# Nanobody designs against the regulatory protein ArsR

The target is the regulatory protein ArsR from Bacteroidota, or possibly one domain of it.

Target sequence: MRNTKVGINPEKLEAASELLRALAHPLRLQIIDFIDQSDAINVNKIYNTLKLEQSITSQHLRVLRTTDLVSTERDGKFIHYRVDYDKIDQTVKAIRNFLKK

Starting nanobody, numbered sequentially along the chain: QVQLQESGGGLVQAGGSLRLSCAASGTLSSFRAVGWYRQAPGKERELVAGIAGPGGTSYADSVKGRFTISRDNAKNTVYLQMNSLKPEDTAVYYCAVYRSLLSFLFDENAYWGQGTQVTVSS

Backbone model:
């Protein structure tokens, strides 16, 4: 949906579309829930516990990270993932306002 | 005995303040998210404020800047500080507790309080 004449900033429209696409995947939602319950976790724990292939898990985490639904922090030589709770709350508000009808 | 105890409602004049509390016990003491909802007569229930995890917060546009949601993990209690109250804020306020972020995202499997009446007189 590029260069539409709908009166919305094109960059905001693309960002909103990517966020909605990131949340419209059952496995990514399961990954978010697991990271929340684990309170910061590395990718090895995610794919081992959820019984996923490492490459698939990394792809989903990249989507979540680029949309700011999760963040990373370095703990020594390991990268830990944490849910971005402000982003989650903003997303819930937006989605529920859209779907309440 | 209920596992959710709401309190703090009442009658207040316009411009006043109230602080609602939602205390969780038992299996609900490990909640992951809370939504404060309100329902006025003849209207649909609406999400007023939400808090996820340790501190992510959001607000309906109609209350932003006037209401503040906060969490006290030691007491397993979530508060809604309601300032600059208006007659339009008159409603029954409900605490909805979610045990997972997925439940919060989809508004499913919430555990509801009995509700507390807030009445704002002009």
């Amino acid at each position: 949906m590029r260069n539409t004449k709908v009166g919305i900033n094109p960059e905001k429209l693309e960002a909103a579309s990517e966020l909605l696409r990131a949340l419209a995947h059952p496995l990514r939602l399961q990954i978010i829930d697991f990271i929340d319950q684990s309170d910061a976790i590395n990718v090895n724990k995610i794919y081992n516990t959820l019984k996923l292939e490492q490459s698939i898990t990394s792809q989903h985490l990249r989507v979540l990270r680029t949309t700011d639904l999760v963040s990373t922090e370095r703990d020594g030589k390991f990268i830990h993932y944490r849910v971005d709770y402000d982003k989650i709350d903003q997303t819930v508000k937006a989605i529920r306002n859209f779907l309440k009808k | 005995q209920v596992q959710l105890q709401e309190s703090g409602g009442g009658l207040v004049q316009a411009g006043g303040s109230l602080r609602l509390s939602c205390a969780a016990s038992g299996t609900l003491s490990s909640f992951r998210a809370v939504g404060w909802y309100r329902q006025a007569p003849g209207k649909e229930r609406e999400l007023v404020a939400g808090i996820a995890g340790p501190g992510g917060t959001s607000y309906a546009d109609s209350v932003k800047g006037r209401f503040t949601i906060s969490r006290d993990n030691a007491k397993n209690t979530v508060y809604l500080q309601m300032n600059s109250l208006k007659p339009e804020d008159t409603a029954v306020y409900y605490c909805a507790v979610y045990r997972s972020l997925l439940s919060f995202l989809f508004d499913e499997n919430a555990y509801w309080g009995q509700g507390t009446q807030v009445t704002v007189s002009s």

All structures and binding effects described here are inferred by computation, and none is measured.

## p.Arg32Ala

The first reference is the starting nanobody, which has no reliably modelled position on the target, so the contacts of its CDR1 residue Arg32 are unknown. With p.Arg32Ala, the binder is predicted to bind less avidly. The replacement removes a long, positively charged side chain, but the complex remains too uncertain to show why that matters.

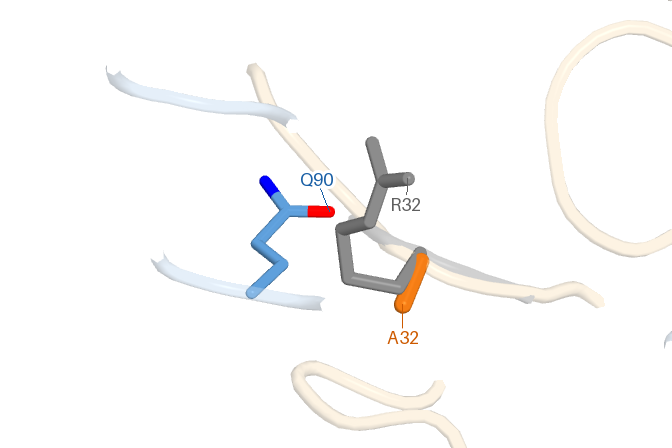
Close-up of p.Arg32Ala near target Gln90, with the old binder overlaid on the new pose, the old side chain gray, the new one orange and target residues blue. Here and below, any dashes link polar atoms that lie close in one sampled model; only those that persist from model to model count as bonds in the text.

## p.Ser103Arg

This design puts a large cation in place of the binder's Ser103, a CDR3 residue with no established partner. Predicted affinity is decreased relative to the reference. The binding mode is still unresolved and offers no explanation.

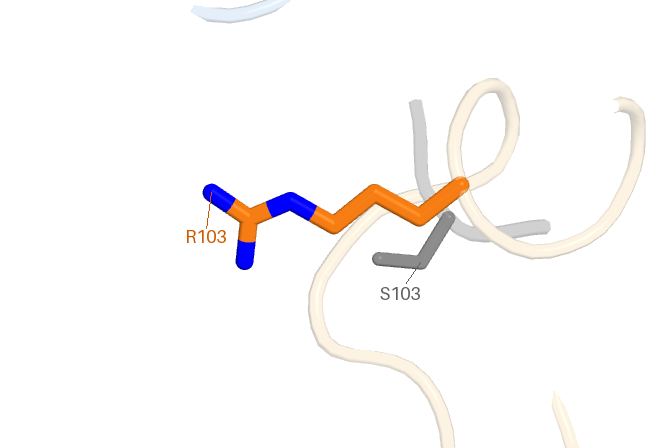
Close-up of p.Ser103Arg, with no target residue near enough to draw.

## p.Asp107Ala

The binder's Asp107, also in CDR3 and without known contacts, loses its carboxylate. Given p.Asp107Ala, the model would expect binding that is essentially unaltered. The charge seems dispensable in this poorly defined complex, and the reference stays as it is.

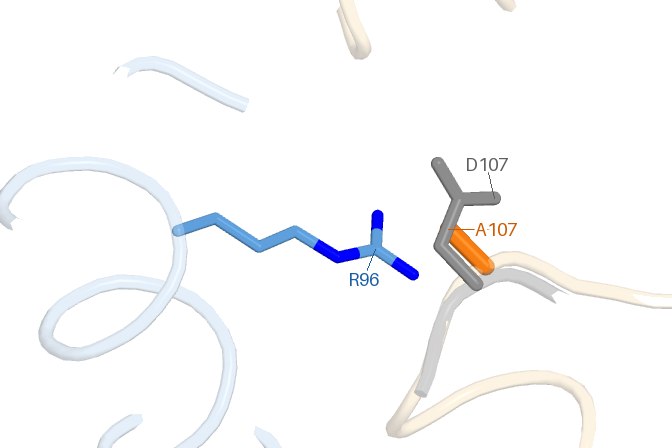
Close-up of p.Asp107Ala with target Arg96.

## p.Pro54Ala/p.Gly56Asp/p.Leu105Tyr

Two replacements in CDR2 accompany one in CDR3, all at binder positions whose partners are undetermined. With this combination, the binder is expected to hold the target less tightly. No dependable interface emerges, and the effects of losing a proline, adding an acid and adding an aromatic ring cannot be separated.

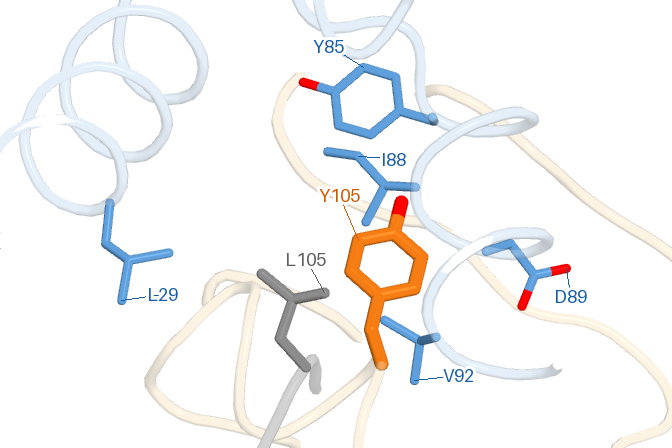
Close-up of p.Leu105Tyr with target Leu29, Tyr85, Ile88, Asp89 and Val92.

## p.Arg32Tyr

The binder's Arg32, still without assigned contacts, becomes an aromatic residue. Computed affinity falls below that of the reference. The docking remains uncertain, but since tyrosine loses ground as alanine does, bulk alone probably cannot stand in for arginine.

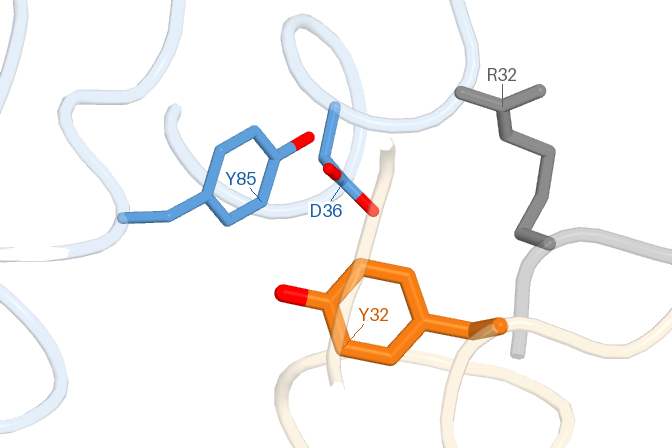
Close-up of p.Arg32Tyr with target Asp36 and Tyr85.

## p.Arg32His

Histidine, shorter and mostly uncharged at neutral pH, replaces the same arginine. The model would expect diminished binding, again without a trustworthy placement. All three replacements give up arginine's reach and stable positive charge, which suggests that one or both matter. The reference keeps Arg32.

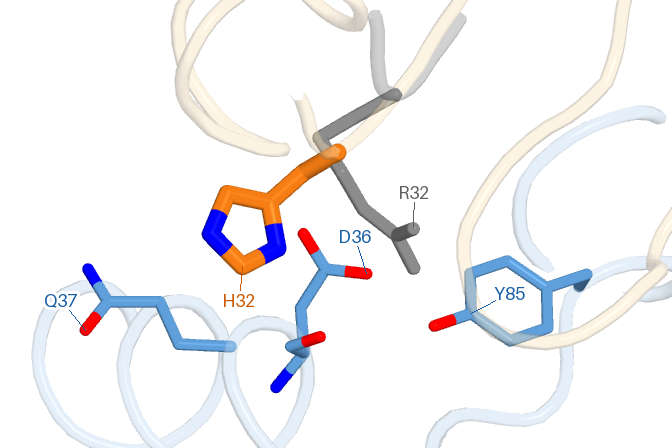
Close-up of p.Arg32His with target Asp36, Gln37 and Tyr85.

## p.Tyr98His/p.Leu102Ala/p.Phe104Leu

These replacements shrink three CDR3 side chains whose contacts are unknown. The resulting binder is predicted to bind less avidly than the reference. Loss of hydrophobic surface is a plausible cause, though the complex stays unresolved and no single replacement can be blamed.

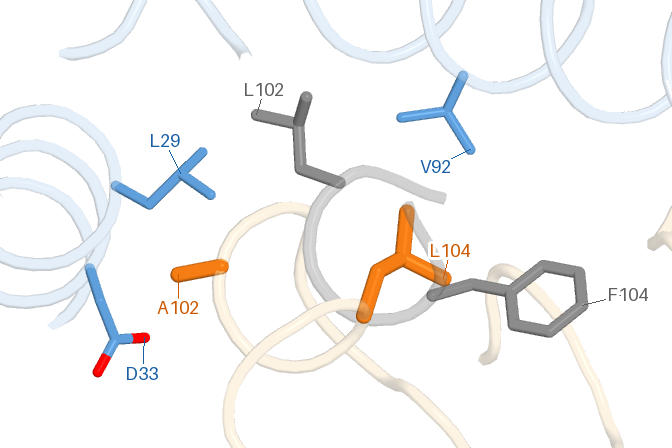
Close-up of p.Leu102Ala and p.Phe104Leu with target Leu29, Asp33 and Val92, the old binder overlaid on the new pose.

## p.Ser58Gly

The binder's Ser58 in CDR2, with no identified partner, loses its side chain. Predicted affinity is lower than the reference's. No reliable contacts are available, so the missing hydroxyl and a looser backbone are both possible reasons.

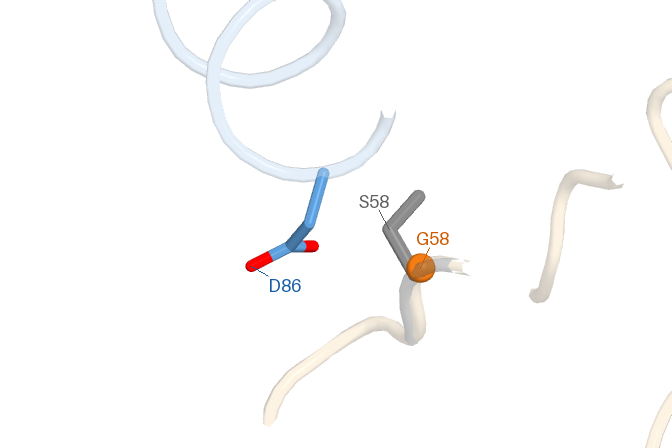
Close-up of p.Ser58Gly with target Asp86, the old binder overlaid on the new pose.

## p.Ser58Asn

The same serine now becomes asparagine. Given p.Ser58Asn, the model would expect binding to stay about the same. The interface is still undefined, but the contrast with glycine suggests that a small hydrogen-bonding side chain suits this position. The reference retains serine.

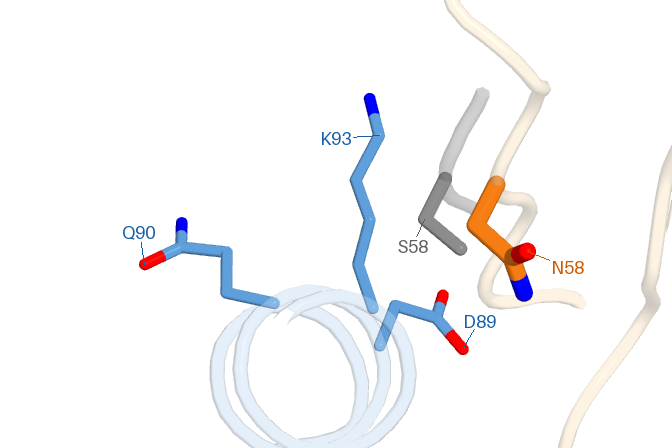
Close-up of p.Ser58Asn with target Asp89, Gln90 and Lys93.

## p.Gly53Leu

Leucine replaces the binder's Gly53, a CDR2 residue with no established contacts. With p.Gly53Leu, the modelled binder may well grip the target more weakly. The loop may need glycine's small size or backbone freedom, although the uncertain structure cannot confirm this.

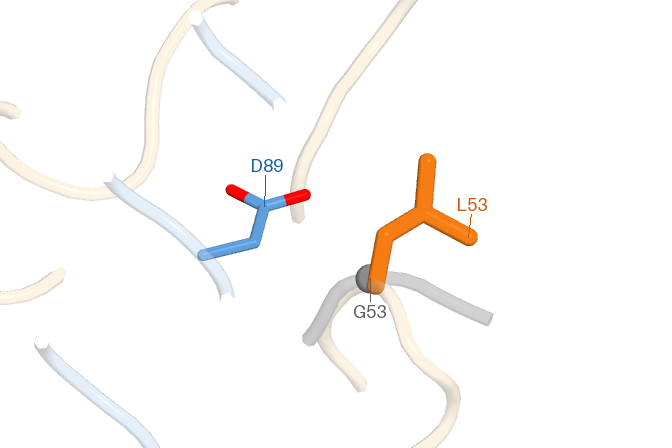
Close-up of p.Gly53Leu with target Asp89, the old binder overlaid on the new pose.

## p.Gly56Lys

The binder's Gly56, also in CDR2 and without a known partner, gains a long, basic side chain. Predicted affinity is increased, and this design becomes the reference.

The nanobody now has a credible modelled position. Its Lys56 lies against target Tyr85 and Asp86 and forms a salt bridge with Asp86. Lysine probably suits this spot because its hydrocarbon stem can rest on the ring while its amine pairs with the acid. The earlier loss with aspartate here fits that reading, though that design carries other replacements too.

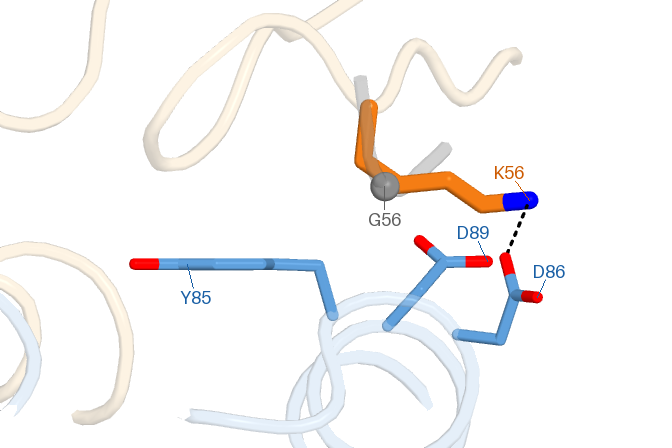
Close-up of p.Gly56Lys with target Tyr85, Asp86 and Asp89.

## p.Leu105Tyr

In the reference, Leu105 of CDR3 rests on target Thr91, Val92 and Ile95. Given p.Leu105Tyr, the model would expect little change in binding. The tyrosine contacts target Ile88 and Val92, while the binder's Leu101 loses its hold on Ile88. This looks like an even trade of hydrophobic contacts, and leucine stays.

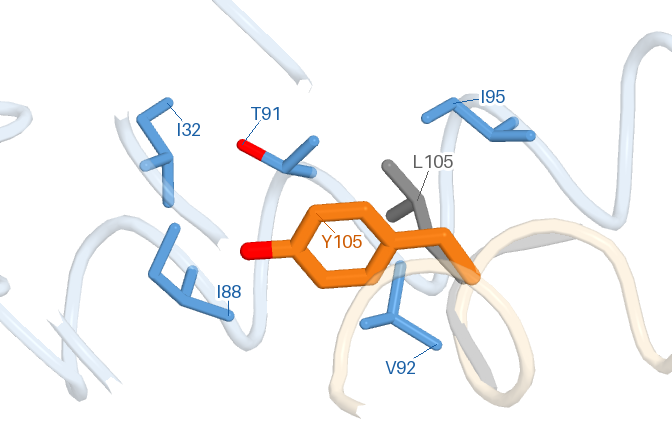
Close-up of p.Leu105Tyr with target Ile32, Ile88, Thr91, Val92 and Ile95.

## p.Ala52Leu

The binder's Ala52 in CDR2 only grazes target Tyr85. With p.Ala52Leu, the binder is predicted to bind much more avidly, and this design becomes the reference.

Leu52 sits against target Asp89, and the backbone of the binder's Tyr59 gains a hydrogen bond to target Lys93. Leucine cannot pair with an acid's charge, so the likely benefit is steric: it fills space that alanine leaves open and may seat CDR2 better on the helix.

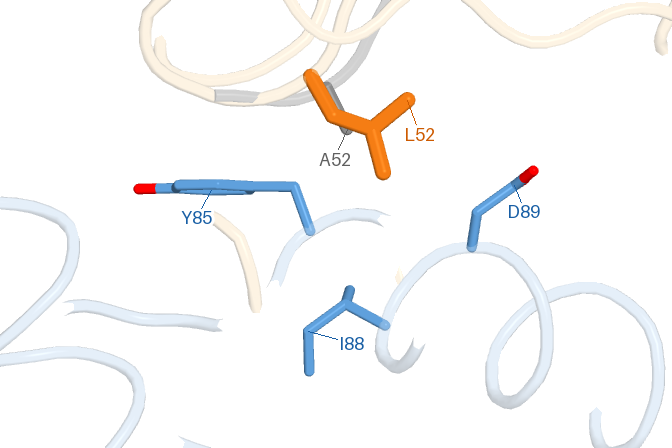
Close-up of p.Ala52Leu with target Tyr85, Ile88 and Asp89.

## p.Leu105Ile

The binder's Leu105, still against target Thr91, Val92 and Ile95, becomes its β-branched isomer. Computed affinity roughly matches the reference, which is kept. Ile105 touches target Ile88 and Val92, and the salt bridge from the binder's Asp107 to target Arg96 disappears. The nonpolar patch appears to accept several shapes, and that bridge seems to add little, in keeping with p.Asp107Ala.

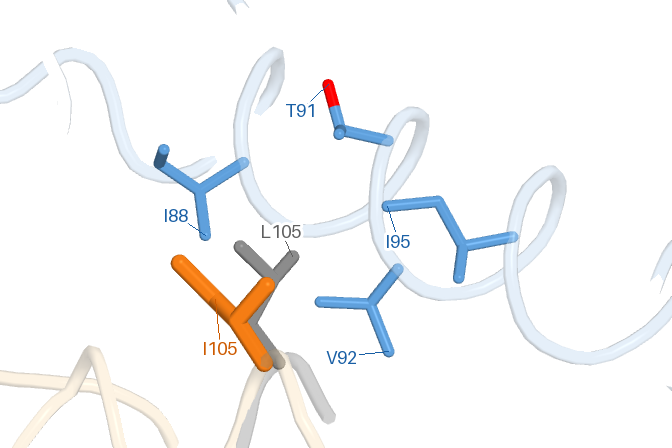
Close-up of p.Leu105Ile with target Ile88, Thr91, Val92 and Ile95.

## p.Leu52Thr/p.Ser58Ile/p.Arg99Gly

In the reference's CDR2, Leu52 presses against target Asp89 and Ser58 hydrogen-bonds to it. Arg99 of CDR3 just brushes target Gln37. Given these three replacements, the model would expect greatly diminished binding.

The nanobody no longer has a dependable placement. Shortening Leu52 and removing the Ser58 hydroxyl together plausibly undo the hold on target Asp89, but glycine at 99 could also loosen CDR3, and their shares are unknown.

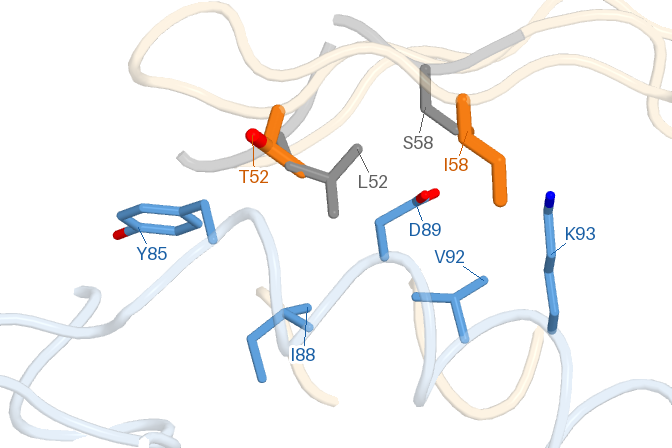
Close-up of p.Leu52Thr and p.Ser58Ile with target Tyr85, Ile88, Asp89, Val92 and Lys93.

## p.Ser30Lys/p.Ser100Leu/p.Phe106Trp

The binder's Ser30 in CDR1 has no persistent target contact. In CDR3, Ser100 lightly touches target Asp33 and Gln37, and Phe106 lies on target Leu29. With these replacements, the binder is expected to bind more avidly, and all three enter the reference.

Lys30 likewise finds no steady partner, whereas Leu100 settles against target Asp33 and Trp106 against target Ile95. The binder's Arg32 gains contact with target Gln37, and its Leu102 with target Ile32, while the hydrogen bond from its Tyr59 to target Lys93 is lost. Larger hydrophobic side chains may fit CDR3 more snugly against the helices, but no replacement can be credited individually.

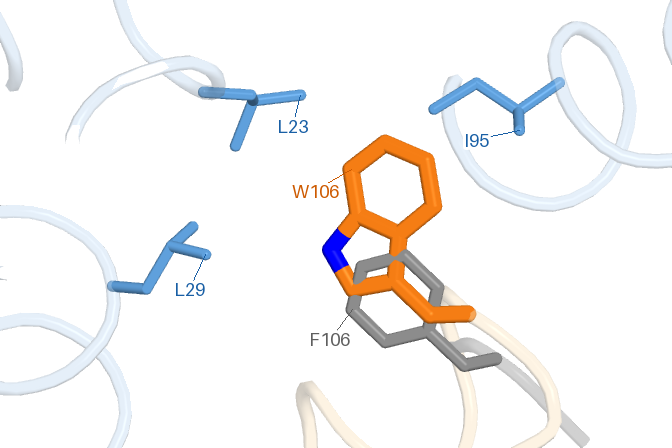
Close-up of p.Phe106Trp with target Leu23, Leu29 and Ile95.

## p.Ala110Gly

The binder's Ala110, late in CDR3, makes no lasting contact with the target. Predicted affinity is increased relative to the reference, and p.Ala110Gly is carried forward.

Gly110 also stays off the target, yet contacts shift elsewhere. The binder's Ser58 gains a hydrogen bond to target Lys93, and its Leu105 gains contact with target Asp89 and a backbone hydrogen bond to target Arg96. The binder loses a hydrogen bond from its framework Tyr37 to Arg96, along with packing of its Lys56 on Asp89 and its Leu101 on Ile88. The effect is presumably indirect, with glycine letting the loop settle differently.

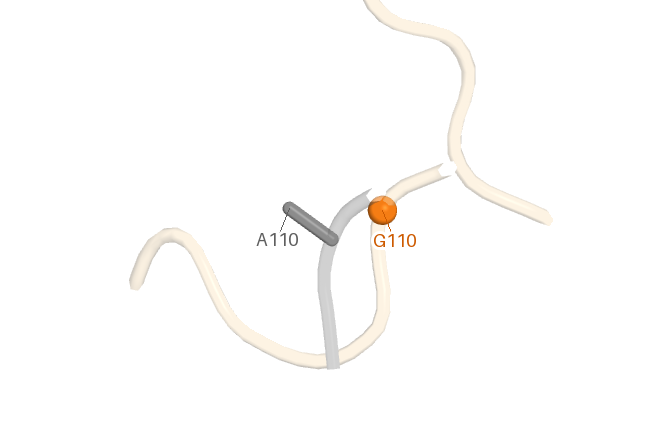
Close-up of p.Ala110Gly, with no target residue near enough to draw.

## p.Ser30Lys/p.Ala52Leu/p.Gly56Lys/p.Ser100Leu/p.Phe106Trp/p.Ala110Gly

These accumulated replacements give the best design overall. It has a confidently modelled interface and is predicted to bind far better than the starting nanobody.

Final sequence: QVQLQESGGGLVQAGGSLRLSCAASGTLSKFRAVGWYRQAPGKERELVAGILGPGKTSYADSVKGRFTISRDNAKNTVYLQMNSLKPEDTAVYYCAVYRLLLSFLWDENGYWGQGTQVTVSS

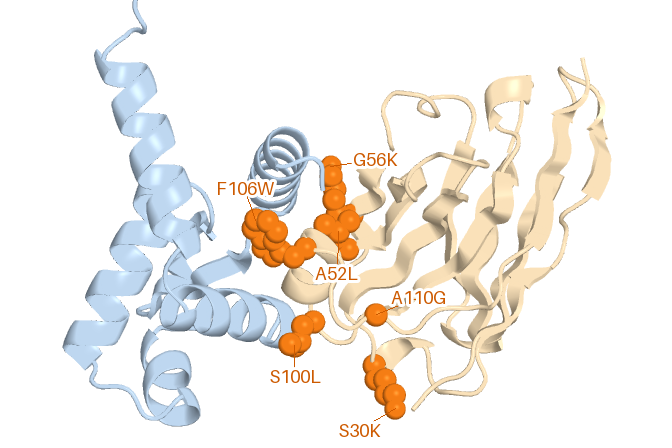
The whole final complex, with the target pale blue, the binder pale orange and side chains that differ from the start shown as orange spheres.

## What the predictions favor against ArsR

The modelled site is mostly helical, with nonpolar residues flanked by acids. The predictions favor meeting its acidic edges with long, basic side chains: the binder's Lys56 forms a salt bridge with target Asp86, and its Arg32 with target Asp36.

In CDR2, they favor leucine at 52 against target Asp89 and a small polar residue at 58, where serine hydrogen-bonds to target Asp89 and Lys93. The binder's Pro54 joins Lys56 on target Tyr85.

In CDR3, they favor substantial hydrophobic side chains. The binder's Leu100, Leu101 and Leu102 together cover target Leu29, Ile32, Asp33, Asp36 and Tyr85, and the backbones of Leu101 and Leu102 hydrogen-bond to Asp33. Its Leu105 and Trp106 cover target Ile88, Asp89, Val92, Ile95 and Arg96. Position 105 tolerates isoleucine or tyrosine, and glycine is preferred to alanine at 110.

The predictions disfavor alanine, tyrosine or histidine at binder position 32, leucine at 53, glycine at 58 and arginine at 103, though that evidence comes from poorly defined complexes. They also argue against shrinking several CDR3 side chains at once and, most strongly, against giving up Leu52, Ser58 and Arg99 together.